The target is the bacterial addiction module toxin RelE.

Target sequence: MQLQQMSPVFWVGDAKKRLSEFPAEVQNEIGSILQRVQWAETPRKTKPLRGFSGVYEIISNHNRGTYRAIYAMNLGDLIYILHCFQKKSKFGIKTPKKEIDLIRRRLNRAEEHALQEDKNE

Starting minibinder sequence: SELRAQIEYLEFLLRQELDQETALRVQRAIRRLIRRLRRAGAEGSEEYRELQELHLRLFRKYFHYGPGGAAGQAAQAEEDQ

Computed backbone of the complex, before any changes:
């Protein structure tokens, strides 16, 4: 196995802390999915985040909760984990604007970081 | 030798608790050394094997998030402001 071919994960802000607060089964599922993304796979429980380019969400359902992990790709060779949160209900509440605004701010930070990392070739 | 000293320093750094930015710098240093050895045809050297092992240890600790997730904790995540 050649780990050099995997894309490294990079956590923005408190995203890792947020993920660590999810139920253990959710952490395990999201971790398994992230590992596949690191190998450039497209796992079934990922989809593009509406309104963004190059940003995806991992969806994990557990009991009556829906958990999301938001990541950005194609900014360099890193996978940026932008935000992790629980969605209250699937019945008509889109992702709250507060979460979208945070994701956008952290995407901007990831874009700046990727430019700086590219300069360190 | 200079290469041996660099490897010993990298191994010392891996015993420390690093933040993500420092871990990235260490990864770049390891990768540069591996590429240098590869270009020199030294892929059979002990140094090449040791650098590959260091890269694996670094990656598992700082850059991989799989099942069991918390095992590779970074020293500090950035605060959101």
């Amino acid at each position: 196995m050649q780990l050099q071919q995997m894309s490294p994960v990079f956590w923005v802000g408190d995203a890792k802390k947020r993920l660590s607060e999810f139920p253990a089964e959710v952490q395990n599922e999201i971790g398994s999915i992230l590992q596949r993304v690191q190998w450039a796979e497209t796992p079934r429980k990922t989809k593009p985040l509406r309104g963004f380019s190059g940003v995806y969400e991992i969806i994990s359902n557990h009991n009556r909760g829906t958990y999301r992990a938001i990541y950005a790709m194609n900014l360099g060779d890193l996978i940026y984990i932008l935000h992790c949160f629980q969605k209250k209900s699937k019945f008509g509440i889109k992702t709250p604007k507060k979460e979208i605004d945070l994701i956008r701010r952290r995407l901007n930070r990831a874009e700046e970081h990727a430019l700086q990392e590219d300069k360190n070739e | 030798s200079e290469l041996r000293a660099q490897i010993e320093y990298l191994e010392f750094l891996l015993r420390q608790e690093l933040d993500q930015e420092t871990a990235l710098r260490v990864q770049r240093a390891i990768r540069r050394l591996i590429r240098r050895l590869r270009r020199a045809g030294a892929e059979g050297s002990e140094e090449y094997r040791e650098l590959q092992e260091l890269h694996l240890r670094l990656f598992r600790k700082y850059f991989h998030y799989g099942p069991g997730g918390a095992a590779g904790q970074a020293a500090q995540a950035e605060e959101d402001q």

Every structure and outcome here reflects a computed view of the interface, and none is a laboratory measurement.

## Design 1: Q20S

Each mutation is made on the template, the best binder so far, which at first is the starting sequence. Binder Q20, in helix 2, lies against target F10 and W11 and hydrogen-bonds to the W11 backbone. Once Q20S is made, the predicted interaction is severely undermined. No reliable bound arrangement emerges, but serine is plausibly too short to reach the target strand as glutamine does.

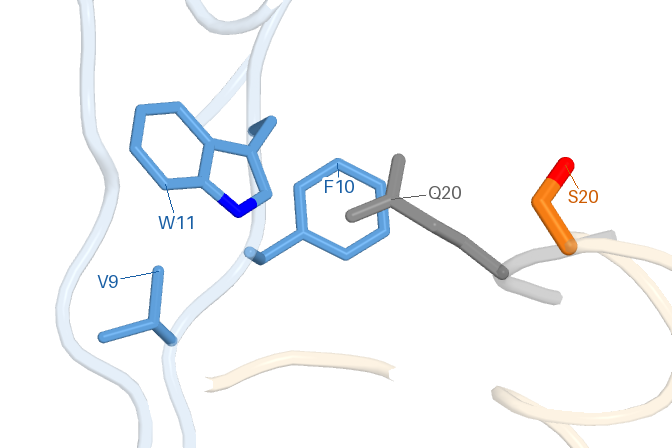
Q20S beside target V9, F10 and W11, with the old side chain gray, the new one orange and target residues blue. Throughout, dashed lines are the polar contacts of just the one model drawn; only those that persist from model to model count as bonds in the text.

## Design 2: L24A

One helical turn along, binder L24 rests against target F10 and L78. L24A probably binds far more loosely than the template, according to the prediction. The binder again cannot be placed with confidence. A likely reason is that alanine's lone methyl group leaves these hydrophobic side chains poorly covered.

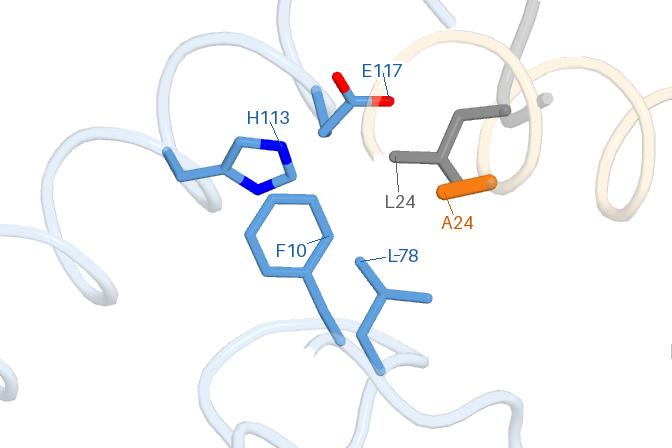
L24A with target F10, L78, H113 and E117.

## Design 3: F59S

Binder F59, in helix 3, spreads across target L3, M6, S7 and P8. In the model, F59S seems to hurt binding. The resulting complex is too uncertain to read contacts from, though a small polar serine presumably cannot replace a broad nonpolar ring.

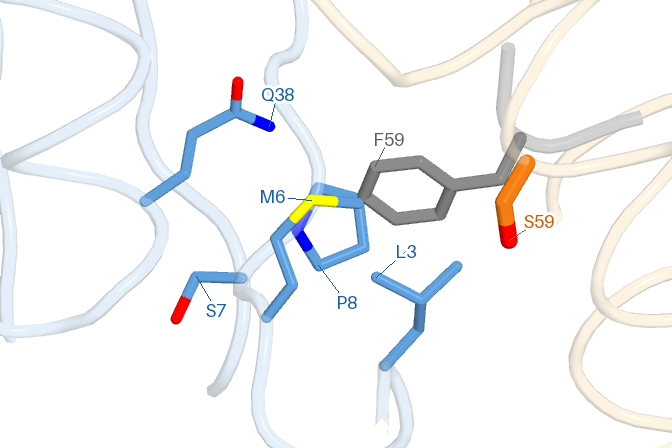
F59S with target L3, M6, S7, P8 and Q38.

## Design 4: L56Q

Binder L56, also in helix 3, leans on target L3. L56Q appears to help predicted binding and becomes part of the template. The glutamine only grazes target M1, L3 and Q4, so the contacts do not readily explain the gain. Perhaps a polar side chain better suits this spot near the target's N-terminus.

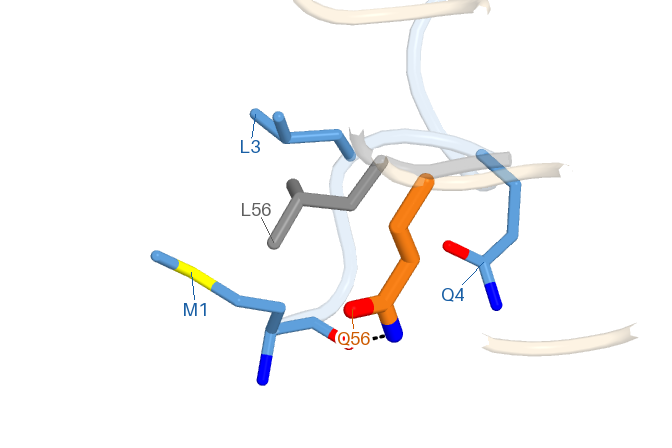
L56Q with target M1, L3 and Q4.

## Design 5: Y65H

In the loop after helix 3, binder Y65 nestles among target W11, L19, G31 and L34, while its backbone hydrogen-bonds to target Q38. Adding Y65H is expected to make binding weaker. Histidine keeps all of these contacts except L19, and binder F59 loses touch with target S7. The smaller, more polar ring probably fills this hydrophobic site less well.

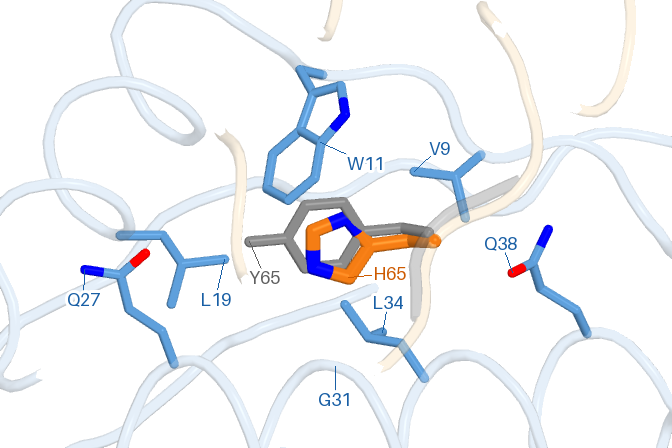
Y65H with target V9, W11, L19, Q27, G31, L34 and Q38.

## Design 6: F59I

F59I puts a branched aliphatic side chain where the binder's ring covers target L3, M6, S7 and P8. The prediction is a poorer binder than the template. Isoleucine reaches only L3 and M6, and the backbone hydrogen bond between binder F63 and target V9 disappears. This suggests that the position needs a particular shape as well as hydrophobicity.

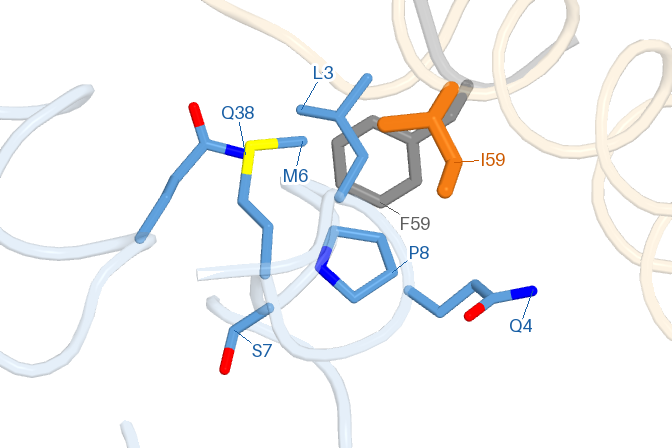
F59I with target L3, Q4, M6, S7, P8 and Q38.

## Design 7: H64Y

Binder loop residue H64 contacts target M6 and Q35 and hydrogen-bonds to the latter. Once H64Y is made, the modelled interaction is greatly strengthened, and the template becomes L56Q + H64Y. Tyrosine retains those interactions and extends to target L3, while binder P67 now meets target Q35. The longer ring may pack more fully while still offering a polar group.

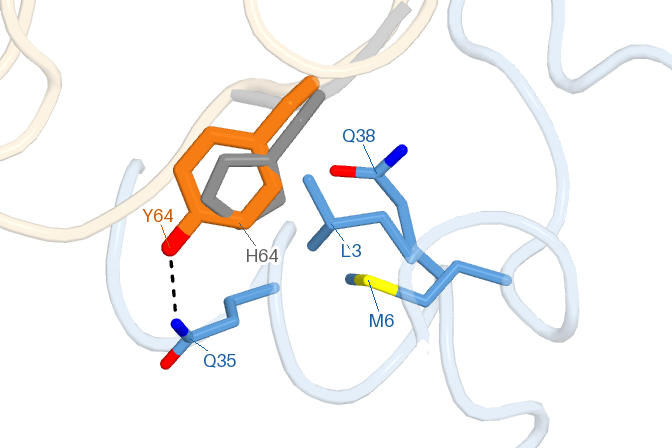
H64Y with target L3, M6, Q35 and Q38.

## Design 8: Q6A

Binder Q6, in helix 1, has no lasting contact with the target. In predicted binding, Q6A is about indistinguishable from the template, and it is not kept. Alanine also stays off the interface, which likely explains the result. Binder Y64 loses its contact with target L3, hinting that this contact is dispensable.

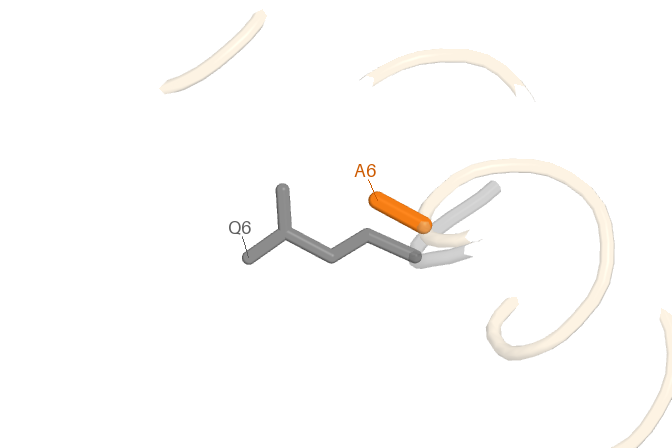
Q6A, with no target residue near enough to draw.

## Design 9: Y64E

In the template, binder Y64 touches target L3, M6 and Q35, with a hydrogen bond to Q35. Y64E seems to hurt computed binding badly. Glutamate keeps that bond but packs only against M6. Binder H55, R60 and P67 also lose their contacts with target Q4, L3 and Q35, respectively, although binder A70 gains a backbone hydrogen bond to target K16. Hydrogen bonding apparently cannot make up for the ring's packing.

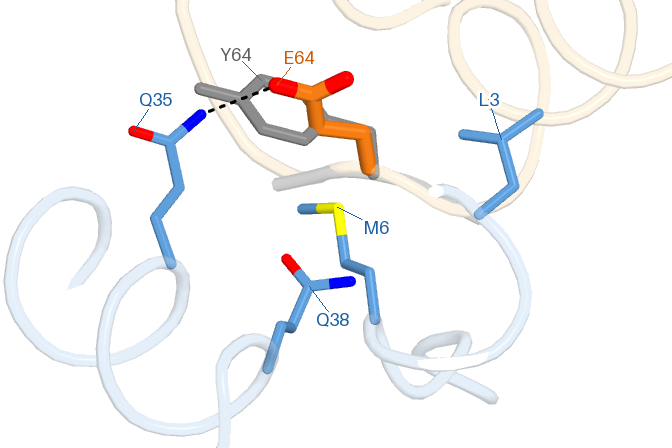
Y64E with target L3, M6, Q35 and Q38.

## Design 10: F59V

F59V shrinks the binder side chain that spans target L3, M6, S7 and P8. The mutation appears to harm predicted binding greatly. Valine merely brushes M6, binder R60 and Y64 lose target L3, and binder P67 loses target Q35. The phenylalanine may help seat its neighbors as well as cover its own patch.

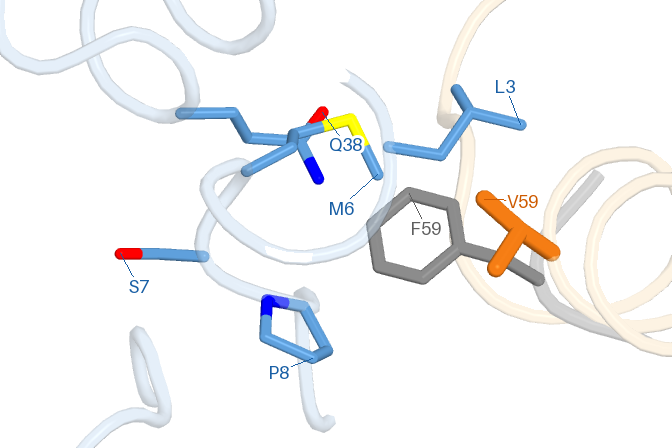
F59V with target L3, M6, S7, P8 and Q38.

## Design 11: Q56L

In the current template, binder Q56 hydrogen-bonds to the backbone of target M1. Restoring leucine with Q56L is expected to weaken binding. Leucine sits against target L3 and Q4, but its side chain cannot form hydrogen bonds. The comparison favors glutamine in both directions, possibly because an amide suits the end of the target chain.

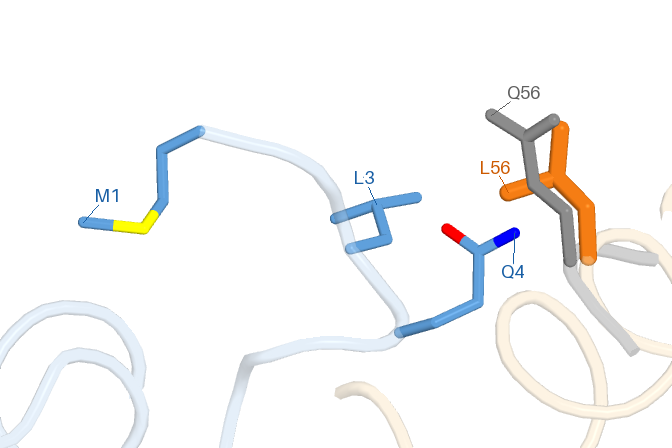
Q56L with target M1, L3 and Q4.

## Design 12: Q27Y

Binder Q27, in helix 2, makes only glancing contact with target P8. Q27Y gives a better predicted binder, so the template is now Q27Y + L56Q + H64Y. Tyrosine settles against P8, and the favorable pairing of aromatic and proline rings probably contributes. Binder R28 gains a salt bridge to target D77, while binder L24 and H55 pick up target E117 and L3, respectively. Contacts from binder R28 to target N120 and from binder Y64 to target L3 are lost.

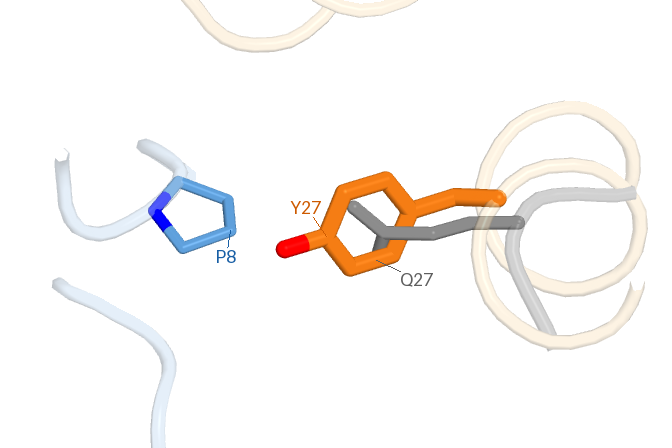
Q27Y with target P8.

## Design 13: Y65D

Y65D replaces the binder ring lodged among target W11, L19, G31 and L34. With this mutation, the predicted interaction is sharply undermined. Aspartate holds on only through backbone hydrogen bonds to target Q35 and Q38. Binder P67 loses target Q35, and binder G68 loses its backbone hydrogen bond to target N28. A short, charged side chain is likely a poor match for so nonpolar a site.

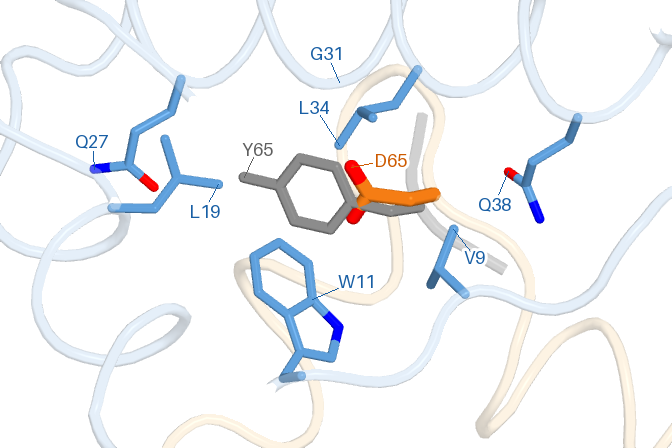
Y65D with target V9, W11, L19, Q27, G31, L34 and Q38.

## Design 14: E21V

Binder E21, in helix 2, hydrogen-bonds to target H113 but lies near the like charge of target E117. E21V is predicted to bind about as tightly as the template and is not carried forward. Valine makes no consistent target contact, while binder Y65 gains a backbone hydrogen bond with target Q35. Losing the H113 bond and relieving the repulsion may roughly cancel.

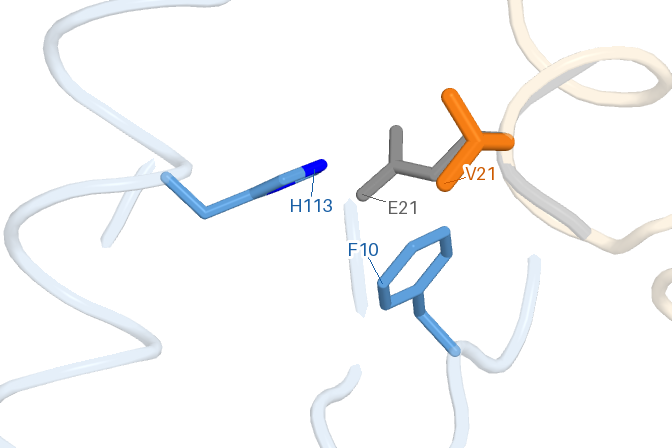
E21V with target F10 and H113.

## Design 15: Y27T

Binder Y27 lies against target P8. In the model, Y27T seems to hurt binding severely. Threonine has no stable hold on the target, and a new contact between binder R28 and target E121 does not compensate. Together with the glutamine comparison, this suggests that P8 is best met by a large ring.

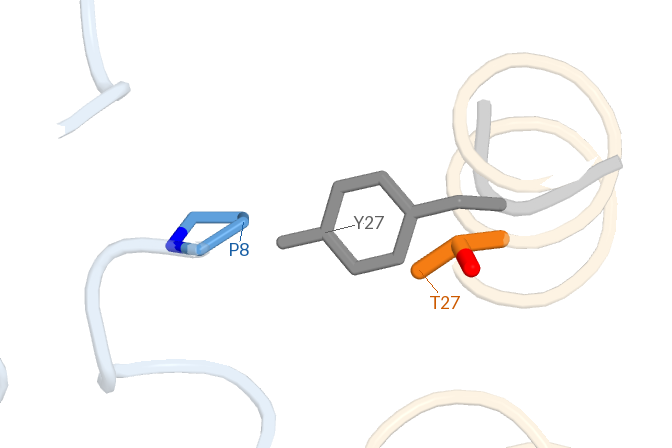
Y27T with target P8.

## Design 16: Y64W

Binder Y64 now contacts target M6 and Q35 and hydrogen-bonds to Q35. Y64W appears to reduce predicted binding. Tryptophan still touches Q35 but gives up M6 and the hydrogen bond, and binder P67 loses target Q35. Aromatic character alone seems insufficient, perhaps because the bulkier ring fits differently.

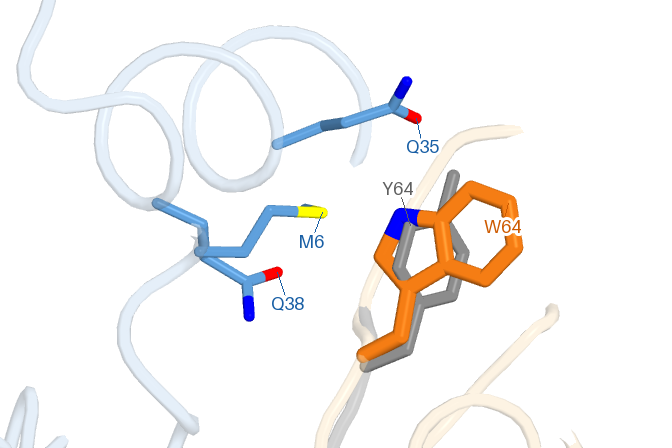
Y64W with target M6, Q35 and Q38.

## Design 17: Q52Y

Binder Q52, in helix 3, hydrogen-bonds to target Q4. Adding Q52Y is expected to make little difference to binding, so the template stands. Tyrosine lies against target M1 and L3 instead, apparently trading a hydrogen bond for packing of similar value.

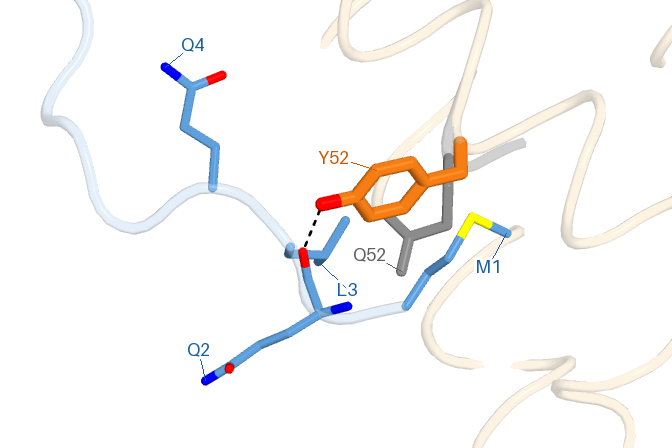
Q52Y with target M1, Q2, L3 and Q4.

## Design 18: R35H

Binder R35, in helix 2, just skims target E121. R35H is predicted to be on par with the template and is not adopted. Histidine finds no regular partner on the target, and there was probably little to lose here.

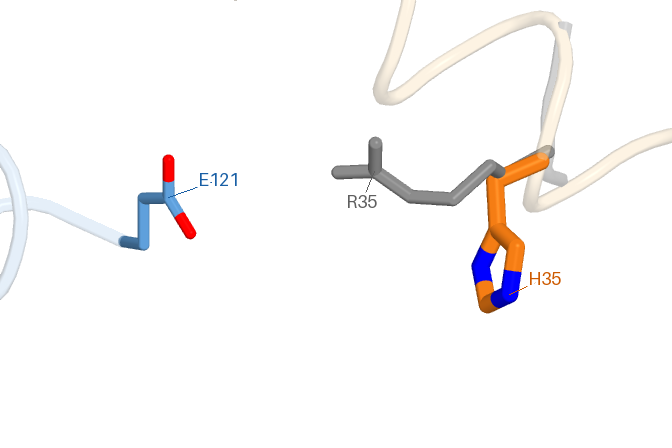
R35H with target E121.

## What RelE wants from a binder

The best design is Q27Y + L56Q + H64Y. Its interface is modelled with confidence, and it is predicted to bind far better than the start.

Final sequence: SELRAQIEYLEFLLRQELDQETALRVYRAIRRLIRRLRRAGAEGSEEYRELQELHQRLFRKYFYYGPGGAAGQAAQAEEDQ

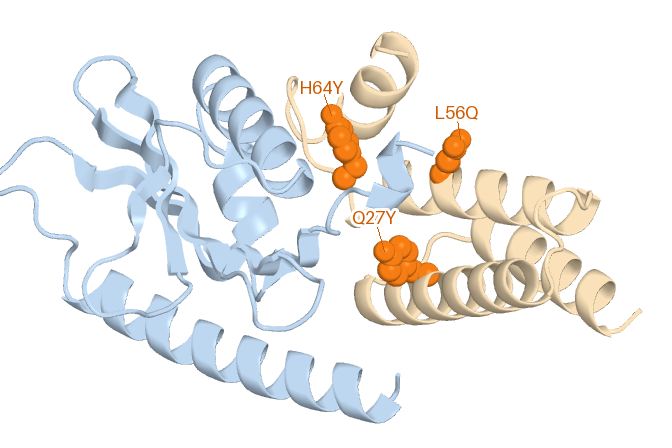
The final complex, with the target pale blue, the binder pale orange and the side chains that differ from the start as orange spheres.

The predictions favor an interface carried by well-fitted aromatic rings. Binder Y27 meets target P8, binder F59 covers target L3, M6, S7 and P8, and binder Y65 occupies the hydrophobic site around target W11, L19 and L34. At binder position 64, tyrosine combines packing with a hydrogen bond to target Q35 and is preferred over histidine, glutamate and tryptophan.

Around these rings, the predictions favor glutamine at binder position 20 to reach the target W11 backbone, leucine at 24 to cover target F10 and L78, and glutamine over leucine at 56. Binder positions 6, 21, 35 and 52 each tolerate the one substitution tried. The changes to avoid, by these predictions, are shortening the side chains at binder positions 20 and 24, removing the ring at 27 or 59, swapping in a smaller ring at 65, and placing a negative charge at 64 or 65.